# Nanobody edits against an acyl carrier protein

The target is an acyl carrier protein from the PVC group of bacteria.

Target sequence: MATSEEVFEKVQETLVDALGVDDDEVTREATLIGDLGAESIDFLDIIFRLEKNFDIKIPRGELFPENLAAADSGFVEDGVVTDKGIAELRARMPHADVDSFADDPKVENIQELFTVDMICKFLESKVNG

Starting nanobody, numbered sequentially along the chain: QVQLQESGGGLVQAGGSLRLSCAASGSIDVISTMGWYRQAPGKQRELVAHSDRFGLTKYADSVKGRFTISRDNAKNTVYLQMNSLKPEDTAVYYCNAESYSRERGKQDYWGQGTQVTVSS

The two are predicted to dock like this:
Amino acid sequence: MATSEEVFEKVQETLVDALGVDDDEVTREATLIGDLGAESIDFLDIIFRLEKNFDIKIPRGELFPENLAAADSGFVEDGVVTDKGIAELRARMPHADVDSFADDPKVENIQELFTVDMICKFLESKVNG
Amino acid sequence: QVQLQESGGGLVQAGGSLRLSCAASGSIDVISTMGWYRQAPGKQRELVAHSDRFGLTKYADSVKGRFTISRDNAKNTVYLQMNSLKPEDTAVYYCNAESYSRERGKQDYWGQGTQVTVSS
């Protein structure tokens, strides 16, 4: 069983290596894009590094779901995530703080769901389940 | 190894609309971002719009509110709806895709380009 602190330390190390950030920038509350400067392609590199560092497999779309804002899904209307979209986010991202996002569900704020804490919680579930 | 095929370009009068499509095929690794760039004669290629796998989009300021990007990940296809076209939008429009693999890292793919001409 990996402790929460052990998971965080490995995640922190992974993000330092993948993104070139300082370790004190990697807090649980930090967003990958807004705070740590991750670009969309970096998410794939992060996944592969996490697989290596935790000796696990992360199937496509499990950590970072695809098509969250698909145009013809009914999930987004006029730049706002619909109630149907919120329900889908909760289902696909059980470790993200969707409740806070839902208070102002602008589609551009979806990136705020990708936090260090969300990654840590996903990995705790994956390695301890 | 990825081939990008654009369609939908052409000649249109100012105020008109066009829809561009770009389909990716071939040996498809994980495609992270698909989007559109444009290049007018004598100018550098510039971003028009892109969409990542999450559906998050980015637009050039000059096209915000007029152009809409959308993406169908099941078909590896990206679309650009261009409304309220202006002569300044005249350019060759290029489809772009970024992919990633463990073996090769980041890889960029570009289409051949499709001409959009907006007459006054």

Every structure and outcome here comes from computational prediction, with nothing measured in an experiment.

## Serine 101 to phenylalanine

Changing the nanobody's serine 101 to phenylalanine, in CDR3, is computed to be unfavorable. The serine has no steady contact with the target, and with phenylalanine the complex cannot be modelled reliably, so contacts offer no explanation. The starting design remains the running best.

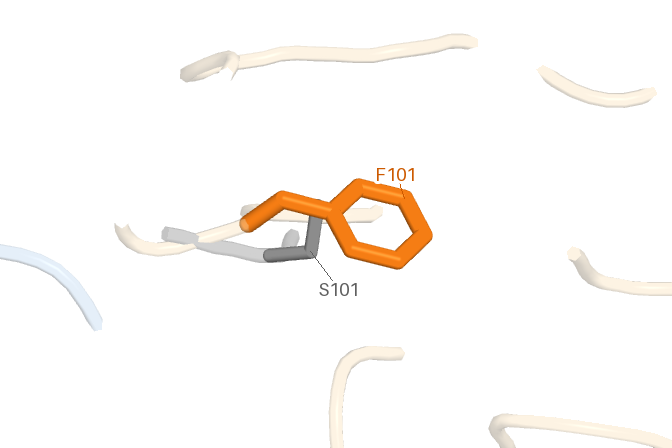
Serine 101 to phenylalanine, with the old side chain gray and the new one orange; target residues, blue in close-ups, are too distant to be drawn here. The close-ups each come from a single predicted structure, whose polar contacts are dashed; only those that persist from model to model count as bonds in the text.

## Arginine 53 to methionine

Arginine 53 to methionine, in CDR2, gives a better predicted binder. The arginine forms a salt bridge with target Glu66 but lies near the like charge of target Arg60. Methionine keeps the backbone hydrogen bond to target Asn67 and rests against target Leu44, while binder Leu56 gains contact with target Val107. A slim, flexible, nonpolar side chain with no charge repulsion seems worth more here than the salt bridge. This candidate becomes the running best.

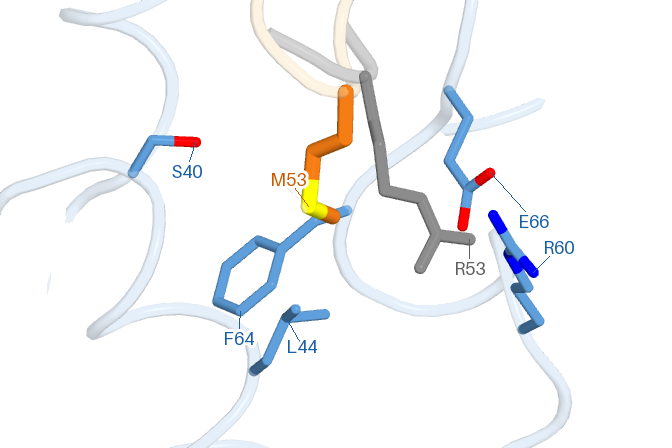
Arginine 53 to methionine, with target Ser40, Leu44, Arg60, Phe64 and Glu66.

## Aspartate 52 to threonine

With aspartate 52 changed to threonine in CDR2, predicted binding is about the same. Aspartate only grazes target Ser40 and Gln111, whereas threonine sits against Ser40. Binder Ser32 also gains a backbone hydrogen bond to Ser40, and binder Leu56 reaches target Ile110. These additions bring no clear benefit, and Asp52 stays.

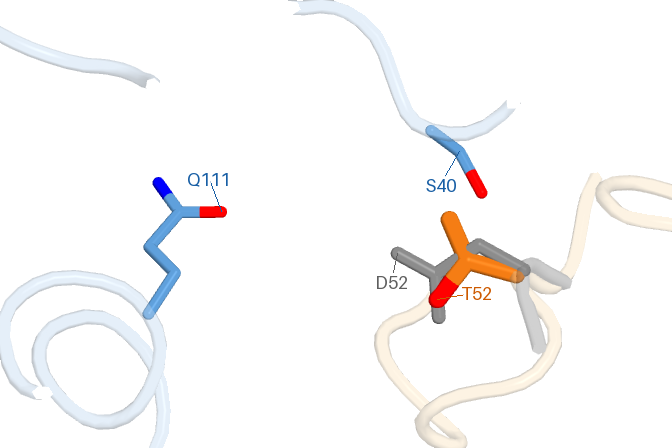
Aspartate 52 to threonine, with target Ser40 and Gln111.

## Glycine 55 to glutamate

The candidate carrying glycine 55 to glutamate, in CDR2, is a poorer predicted binder. Glycine brushes target loop residues Asn67, Ala69 and Ala70, and glutamate makes fuller contact with Asn67 and Ala70. The added charge has no partner and faces an acidic protein, and the loop may also need glycine's backbone freedom. The edit is dropped.

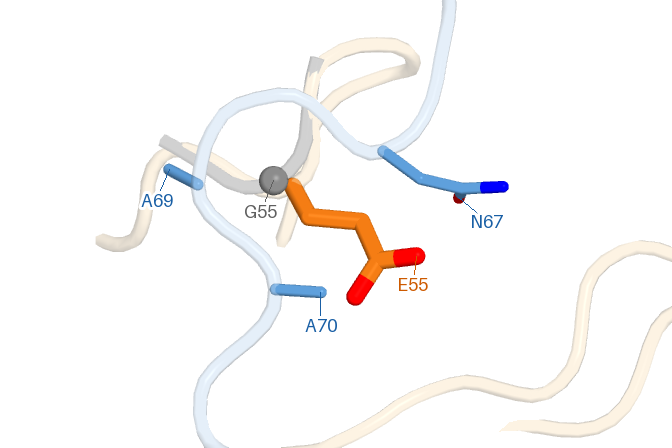
Glycine 55 to glutamate, with target Asn67, Ala69 and Ala70.

## Leucine 56 to phenylalanine

Leucine 56 to phenylalanine, in CDR2, is computed to be favorable. Leucine touches target Ala69, Val107 and Gln111, while phenylalanine lies against Ala69 and Ile110. Binder Ser32 gains a backbone hydrogen bond to target Ser40, and binder Asp52 settles against the same serine. A larger nonpolar ring plausibly fits this patch between loop and helix better. Phe56 joins Met53 in the running best.

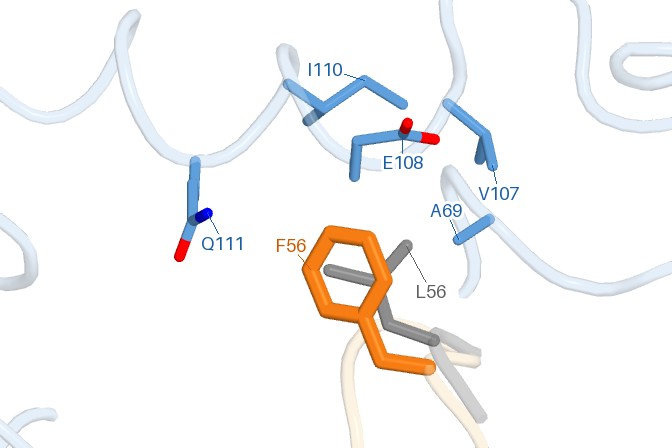
Leucine 56 to phenylalanine, with target Ala69, Val107, Glu108, Ile110 and Gln111.

## Phenylalanine 54 to lysine

Changing phenylalanine 54 to lysine in CDR2 yields a far poorer predicted binder. The ring nestles among target Phe43, Phe64, Pro65 and Phe114, and its backbone hydrogen-bonds to those of target Leu68 and Ala69. Lysine leaves no dependable model of the complex, probably because a charged chain cannot replace a ring in this hydrophobic pocket. Phe54 stays.

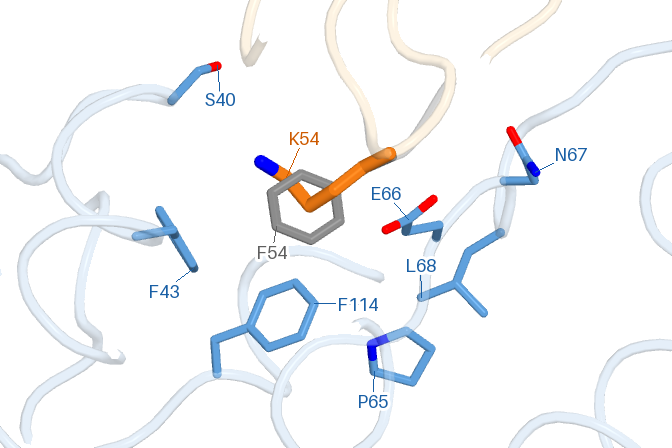
Phenylalanine 54 to lysine, with target Ser40, Phe43, Pro65, Glu66, Asn67, Leu68 and Phe114.

## Tyrosine 100 to phenylalanine

Tyrosine 100 to phenylalanine, in CDR3, is computed to be neutral. Both rings lie on target helix residues Leu44, Asp45 and Phe48, but only tyrosine hydrogen-bonds to Asp45. Binder Arg102 also loses its proximity to the like-charged target Lys57. The ring appears to matter more than its hydroxyl, and the running best keeps Tyr100.

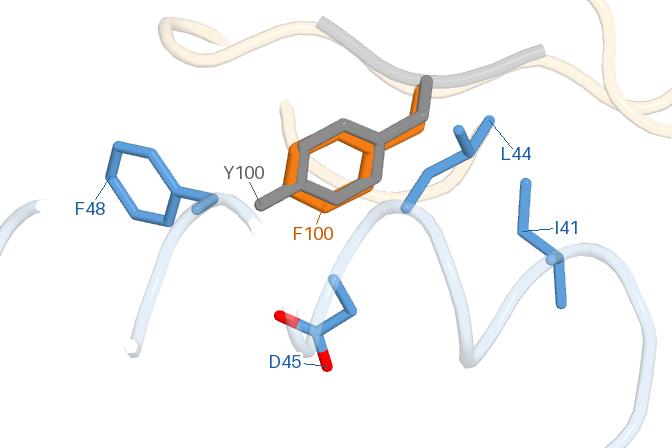
Tyrosine 100 to phenylalanine, with target Ile41, Leu44, Asp45 and Phe48.

## Arginine 102 to asparagine

Predicted binding hardly moves when arginine 102 is changed to asparagine in CDR3. Arginine touches target Phe48 and forms a salt bridge with target Glu51, but sits close to target Lys57. Asparagine keeps only the Phe48 contact, so the lost attraction and lost repulsion may cancel. Arg102 is retained.

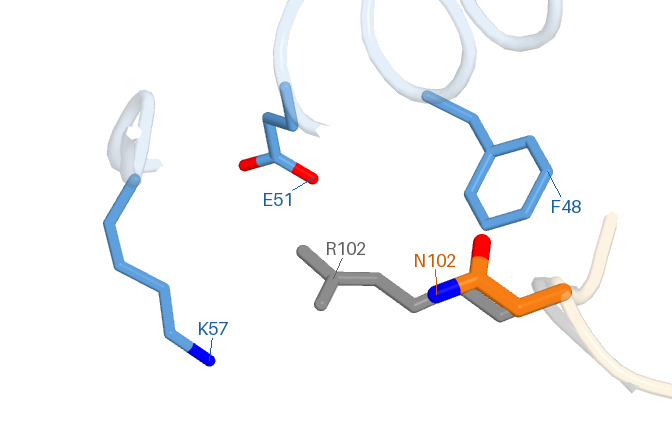
Arginine 102 to asparagine, with target Phe48, Glu51 and Lys57.

## Serine 32 to proline

In CDR1, serine 32 to proline is computed to be unfavorable. Serine contacts target Ser40 and Ile41, with a backbone hydrogen bond to Ser40. Proline loses that bond but adds contact with target Leu44. Elsewhere, binder Asp52 gains a hydrogen bond to Ser40 and binder Tyr100 reaches Ile41. Proline's rigid backbone and inability to donate a hydrogen bond may outweigh these gains. The edit is not kept.

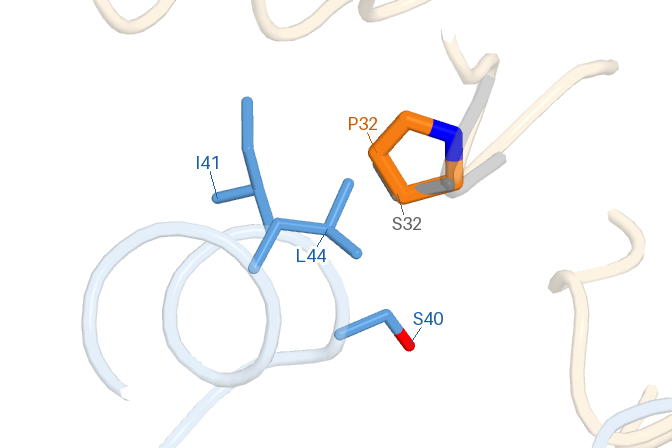
Serine 32 to proline, with target Ser40, Ile41 and Leu44.

## Phenylalanine 54 to asparagine

Phenylalanine 54 to asparagine is computed to be strongly unfavorable. The ring's contacts with target Phe43, Phe64, Pro65 and Phe114 give way to an uncertain placement of the whole nanobody. Asparagine is uncharged, but it is likely too small and polar for this pocket. The running best is unchanged.

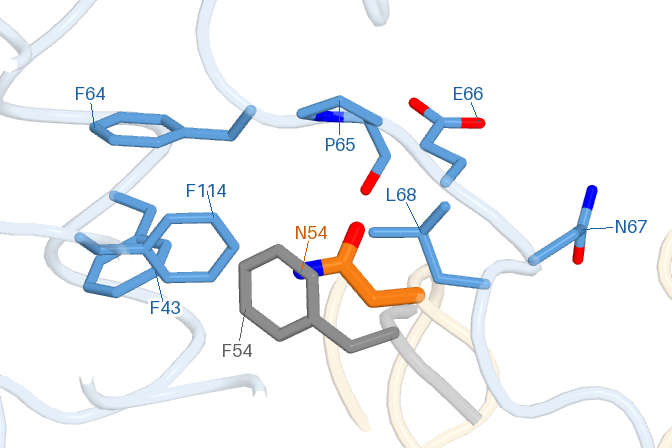
Phenylalanine 54 to asparagine, with target Phe43, Phe64, Pro65, Glu66, Asn67, Leu68 and Phe114.

## Tyrosine 100 to lysine

Tyrosine 100 to lysine makes a poorer predicted binder. Lysine still touches target Leu44, Asp45 and Phe48, adds Ile41, and replaces the hydrogen bond to Asp45 with a salt bridge. Binder Ser32 gains contact with Leu44, and framework Asn73 a hydrogen bond to target Glu66.

However, binder Asp52 loses target Ser40, binder Phe56 loses target Ile110, and binder Lys106 loses its salt bridge with target Asp42. Since phenylalanine is tolerated at position 100, a flat ring probably seats on this helix better than a flexible charged chain. Tyr100 stays.

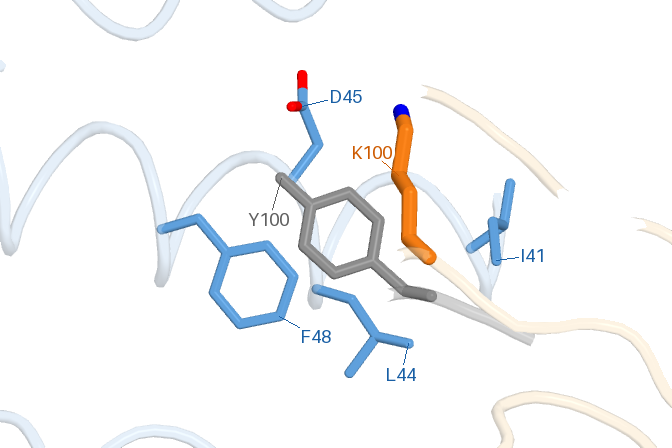
Tyrosine 100 to lysine, with target Ile41, Leu44, Asp45 and Phe48.

## Phenylalanine 56 to histidine

The candidate with phenylalanine 56 changed to histidine is a much poorer predicted binder. Phenylalanine covers target Ala69 and Ile110, whereas histidine produces no trustworthy bound arrangement. Leucine supports an interface here too, which suggests that the patch needs a nonpolar side chain and that a ring alone is not enough. Phe56 remains.

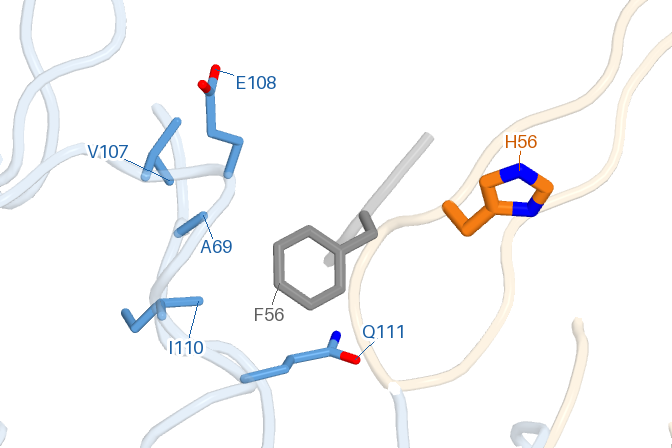
Phenylalanine 56 to histidine, with target Ala69, Val107, Glu108, Ile110 and Gln111.

## Phenylalanine 54 to histidine

Phenylalanine 54 to histidine is computed to be very unfavorable. With histidine in place of the ring that meets target Phe43, Phe64, Pro65 and Phe114, the prediction fails to settle on a complex. Histidine is aromatic but smaller, and its polar nitrogens are probably costly to bury among these residues. The edit is discarded.

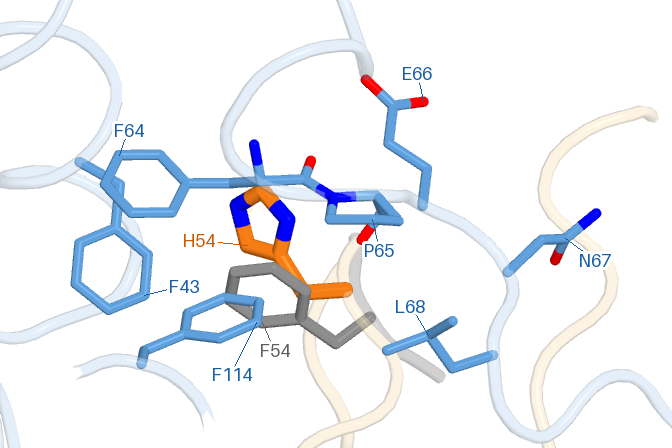
Phenylalanine 54 to histidine, with target Phe43, Phe64, Pro65, Glu66, Asn67, Leu68 and Phe114.

## Serine 99 to alanine

Serine 99 to alanine, in CDR3, produces a better predicted binder. Both residues only skim target Ile41. Binder Arg102 is no longer close to target Lys57, but earlier candidates lose that repulsion without benefit, so the contacts do not explain the gain. Ala99 is carried forward with Met53 and Phe56.

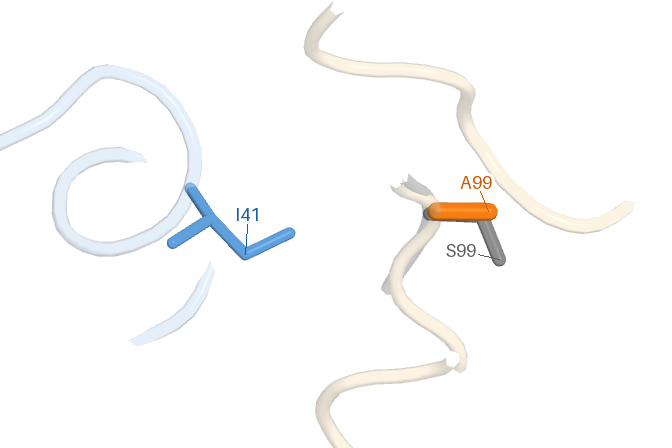
Serine 99 to alanine, with target Ile41.

## Aspartate 52 to alanine

Changing aspartate 52 to alanine is computed to be highly unfavorable. In the running best, aspartate rests against target Ser40, and with alanine no credible complex emerges. Threonine is tolerated in an earlier background, so the position may need a polar group or more bulk than a methyl, without needing a charge. Asp52 is kept.

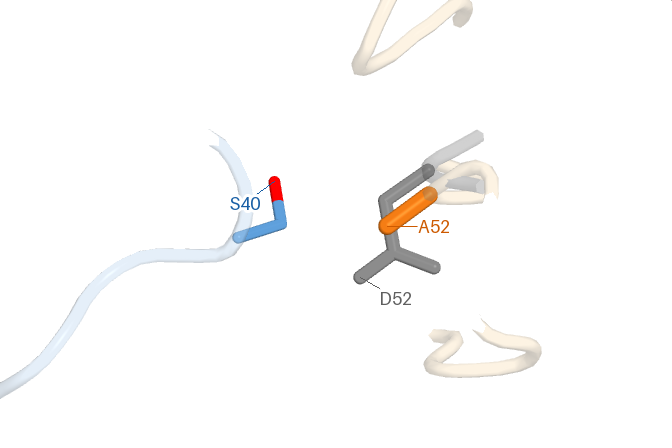
Aspartate 52 to alanine, with target Ser40.

## Glutamate 98 to arginine

Glutamate 98 to arginine, in CDR3, is computed to be favorable. Glutamate makes only glancing contact with target Ile41. Arginine lies against Ile41 and forms a salt bridge with target Glu39, while binder Asp52 gains a hydrogen bond to target Ser40. Reversing the charge likely suits this acidic stretch of the target. Arg98 enters the running best.

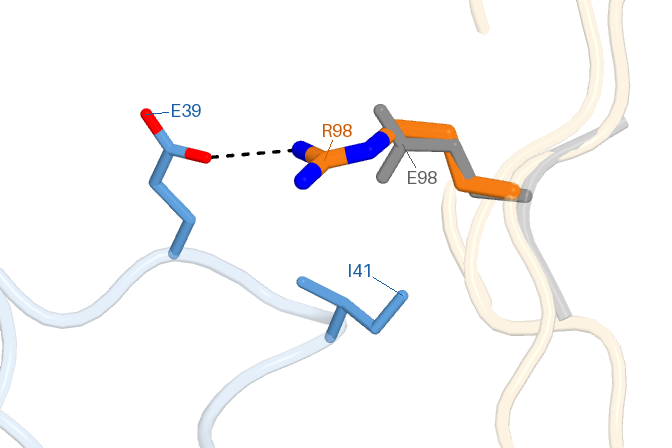
Glutamate 98 to arginine, with target Glu39 and Ile41.

## Methionine 53 to tyrosine

Methionine 53 to tyrosine gives a far poorer predicted binder. Tyrosine keeps methionine's contacts with target Leu44 and Glu66 and the backbone bond to Asn67. It adds contact with target Phe64, a hydrogen bond to that residue's backbone, and a backbone hydrogen bond to target Ser40. Yet binder Ser32 and Asp52 both lose their side-chain packing against Ser40, and Asp52 its hydrogen bond. The bulky ring may gain its contacts by displacing these neighbors. Met53 stays.

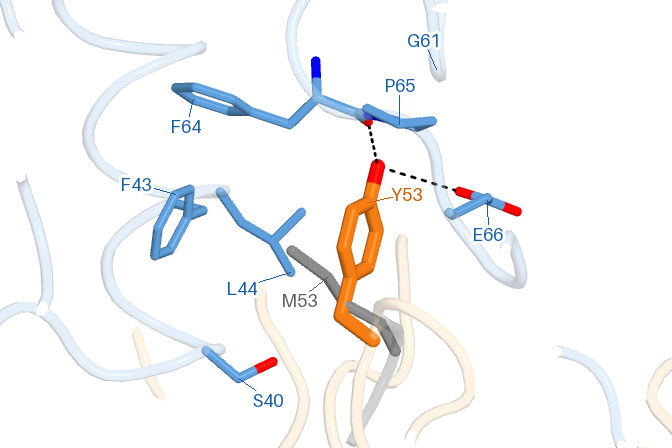
Methionine 53 to tyrosine, with target Ser40, Phe43, Leu44, Gly61, Phe64, Pro65 and Glu66.

## Phenylalanine 54 to methionine

Phenylalanine 54 to methionine is computed to be strongly unfavorable. Methionine keeps contact with target Phe43 and Phe114 and the backbone bonds to Leu68 and Ala69, but loses Ser40, Phe64 and Pro65. Binder Ser32 also loses its packing against Ser40, and binder Asp52 its hydrogen bond there. Hydrophobicity alone seems insufficient without the ring's breadth and shape. Phe54 is retained.

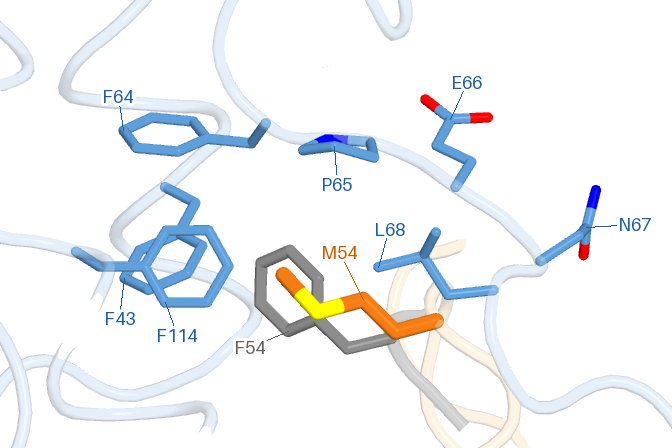
Phenylalanine 54 to methionine, with target Phe43, Phe64, Pro65, Glu66, Asn67, Leu68 and Phe114.

## The final design

The overall best combines arginine 53 to methionine, leucine 56 to phenylalanine, glutamate 98 to arginine and serine 99 to alanine. It is a far better predicted binder than the starting nanobody, and its interface is modelled with confidence.

Final sequence: QVQLQESGGGLVQAGGSLRLSCAASGSIDVISTMGWYRQAPGKQRELVAHSDMFGFTKYADSVKGRFTISRDNAKNTVYLQMNSLKPEDTAVYYCNARAYSRERGKQDYWGQGTQVTVSS

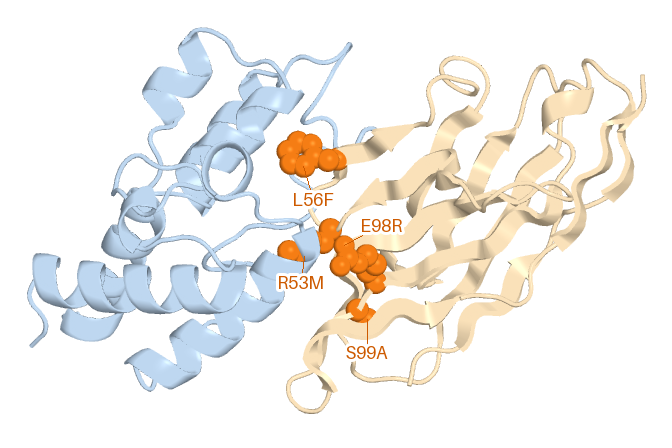
The whole final complex, with the target pale blue, the binder pale orange and the side chains that differ from the start as orange spheres.

## What this target wants from a binder

The predictions favor a hydrophobic CDR2 anchored by Phe54, which sits among target Phe43, Phe64, Pro65 and Phe114. Every replacement tried there is computed to be far worse. Beside it, they favor flexible, nonpolar Met53 against target Leu44, and Phe56 over target Ala69 and Ile110. The backbones of binder residues 53 and 54 hydrogen-bond to the target loop from Asn67 to Ala69, and glycine is preferred to glutamate at binder position 55.

Around target Ser40, the predictions favor keeping binder Ser32 and a small polar residue at 52, either aspartate or threonine. In CDR3, they favor Arg98 opposite target Glu39, alanine at 99, and tyrosine or phenylalanine at 100 against target Leu44, Asp45 and Phe48. Binder position 102 accepts arginine or asparagine.

They disfavor polar or charged side chains at binder position 54, histidine at 56, tyrosine at 53, alanine at 52, proline at 32, lysine at 100 and phenylalanine at 101. Extra contacts or salt bridges do not guarantee better predicted binding, especially when neighboring residues lose their hold on target Ser40.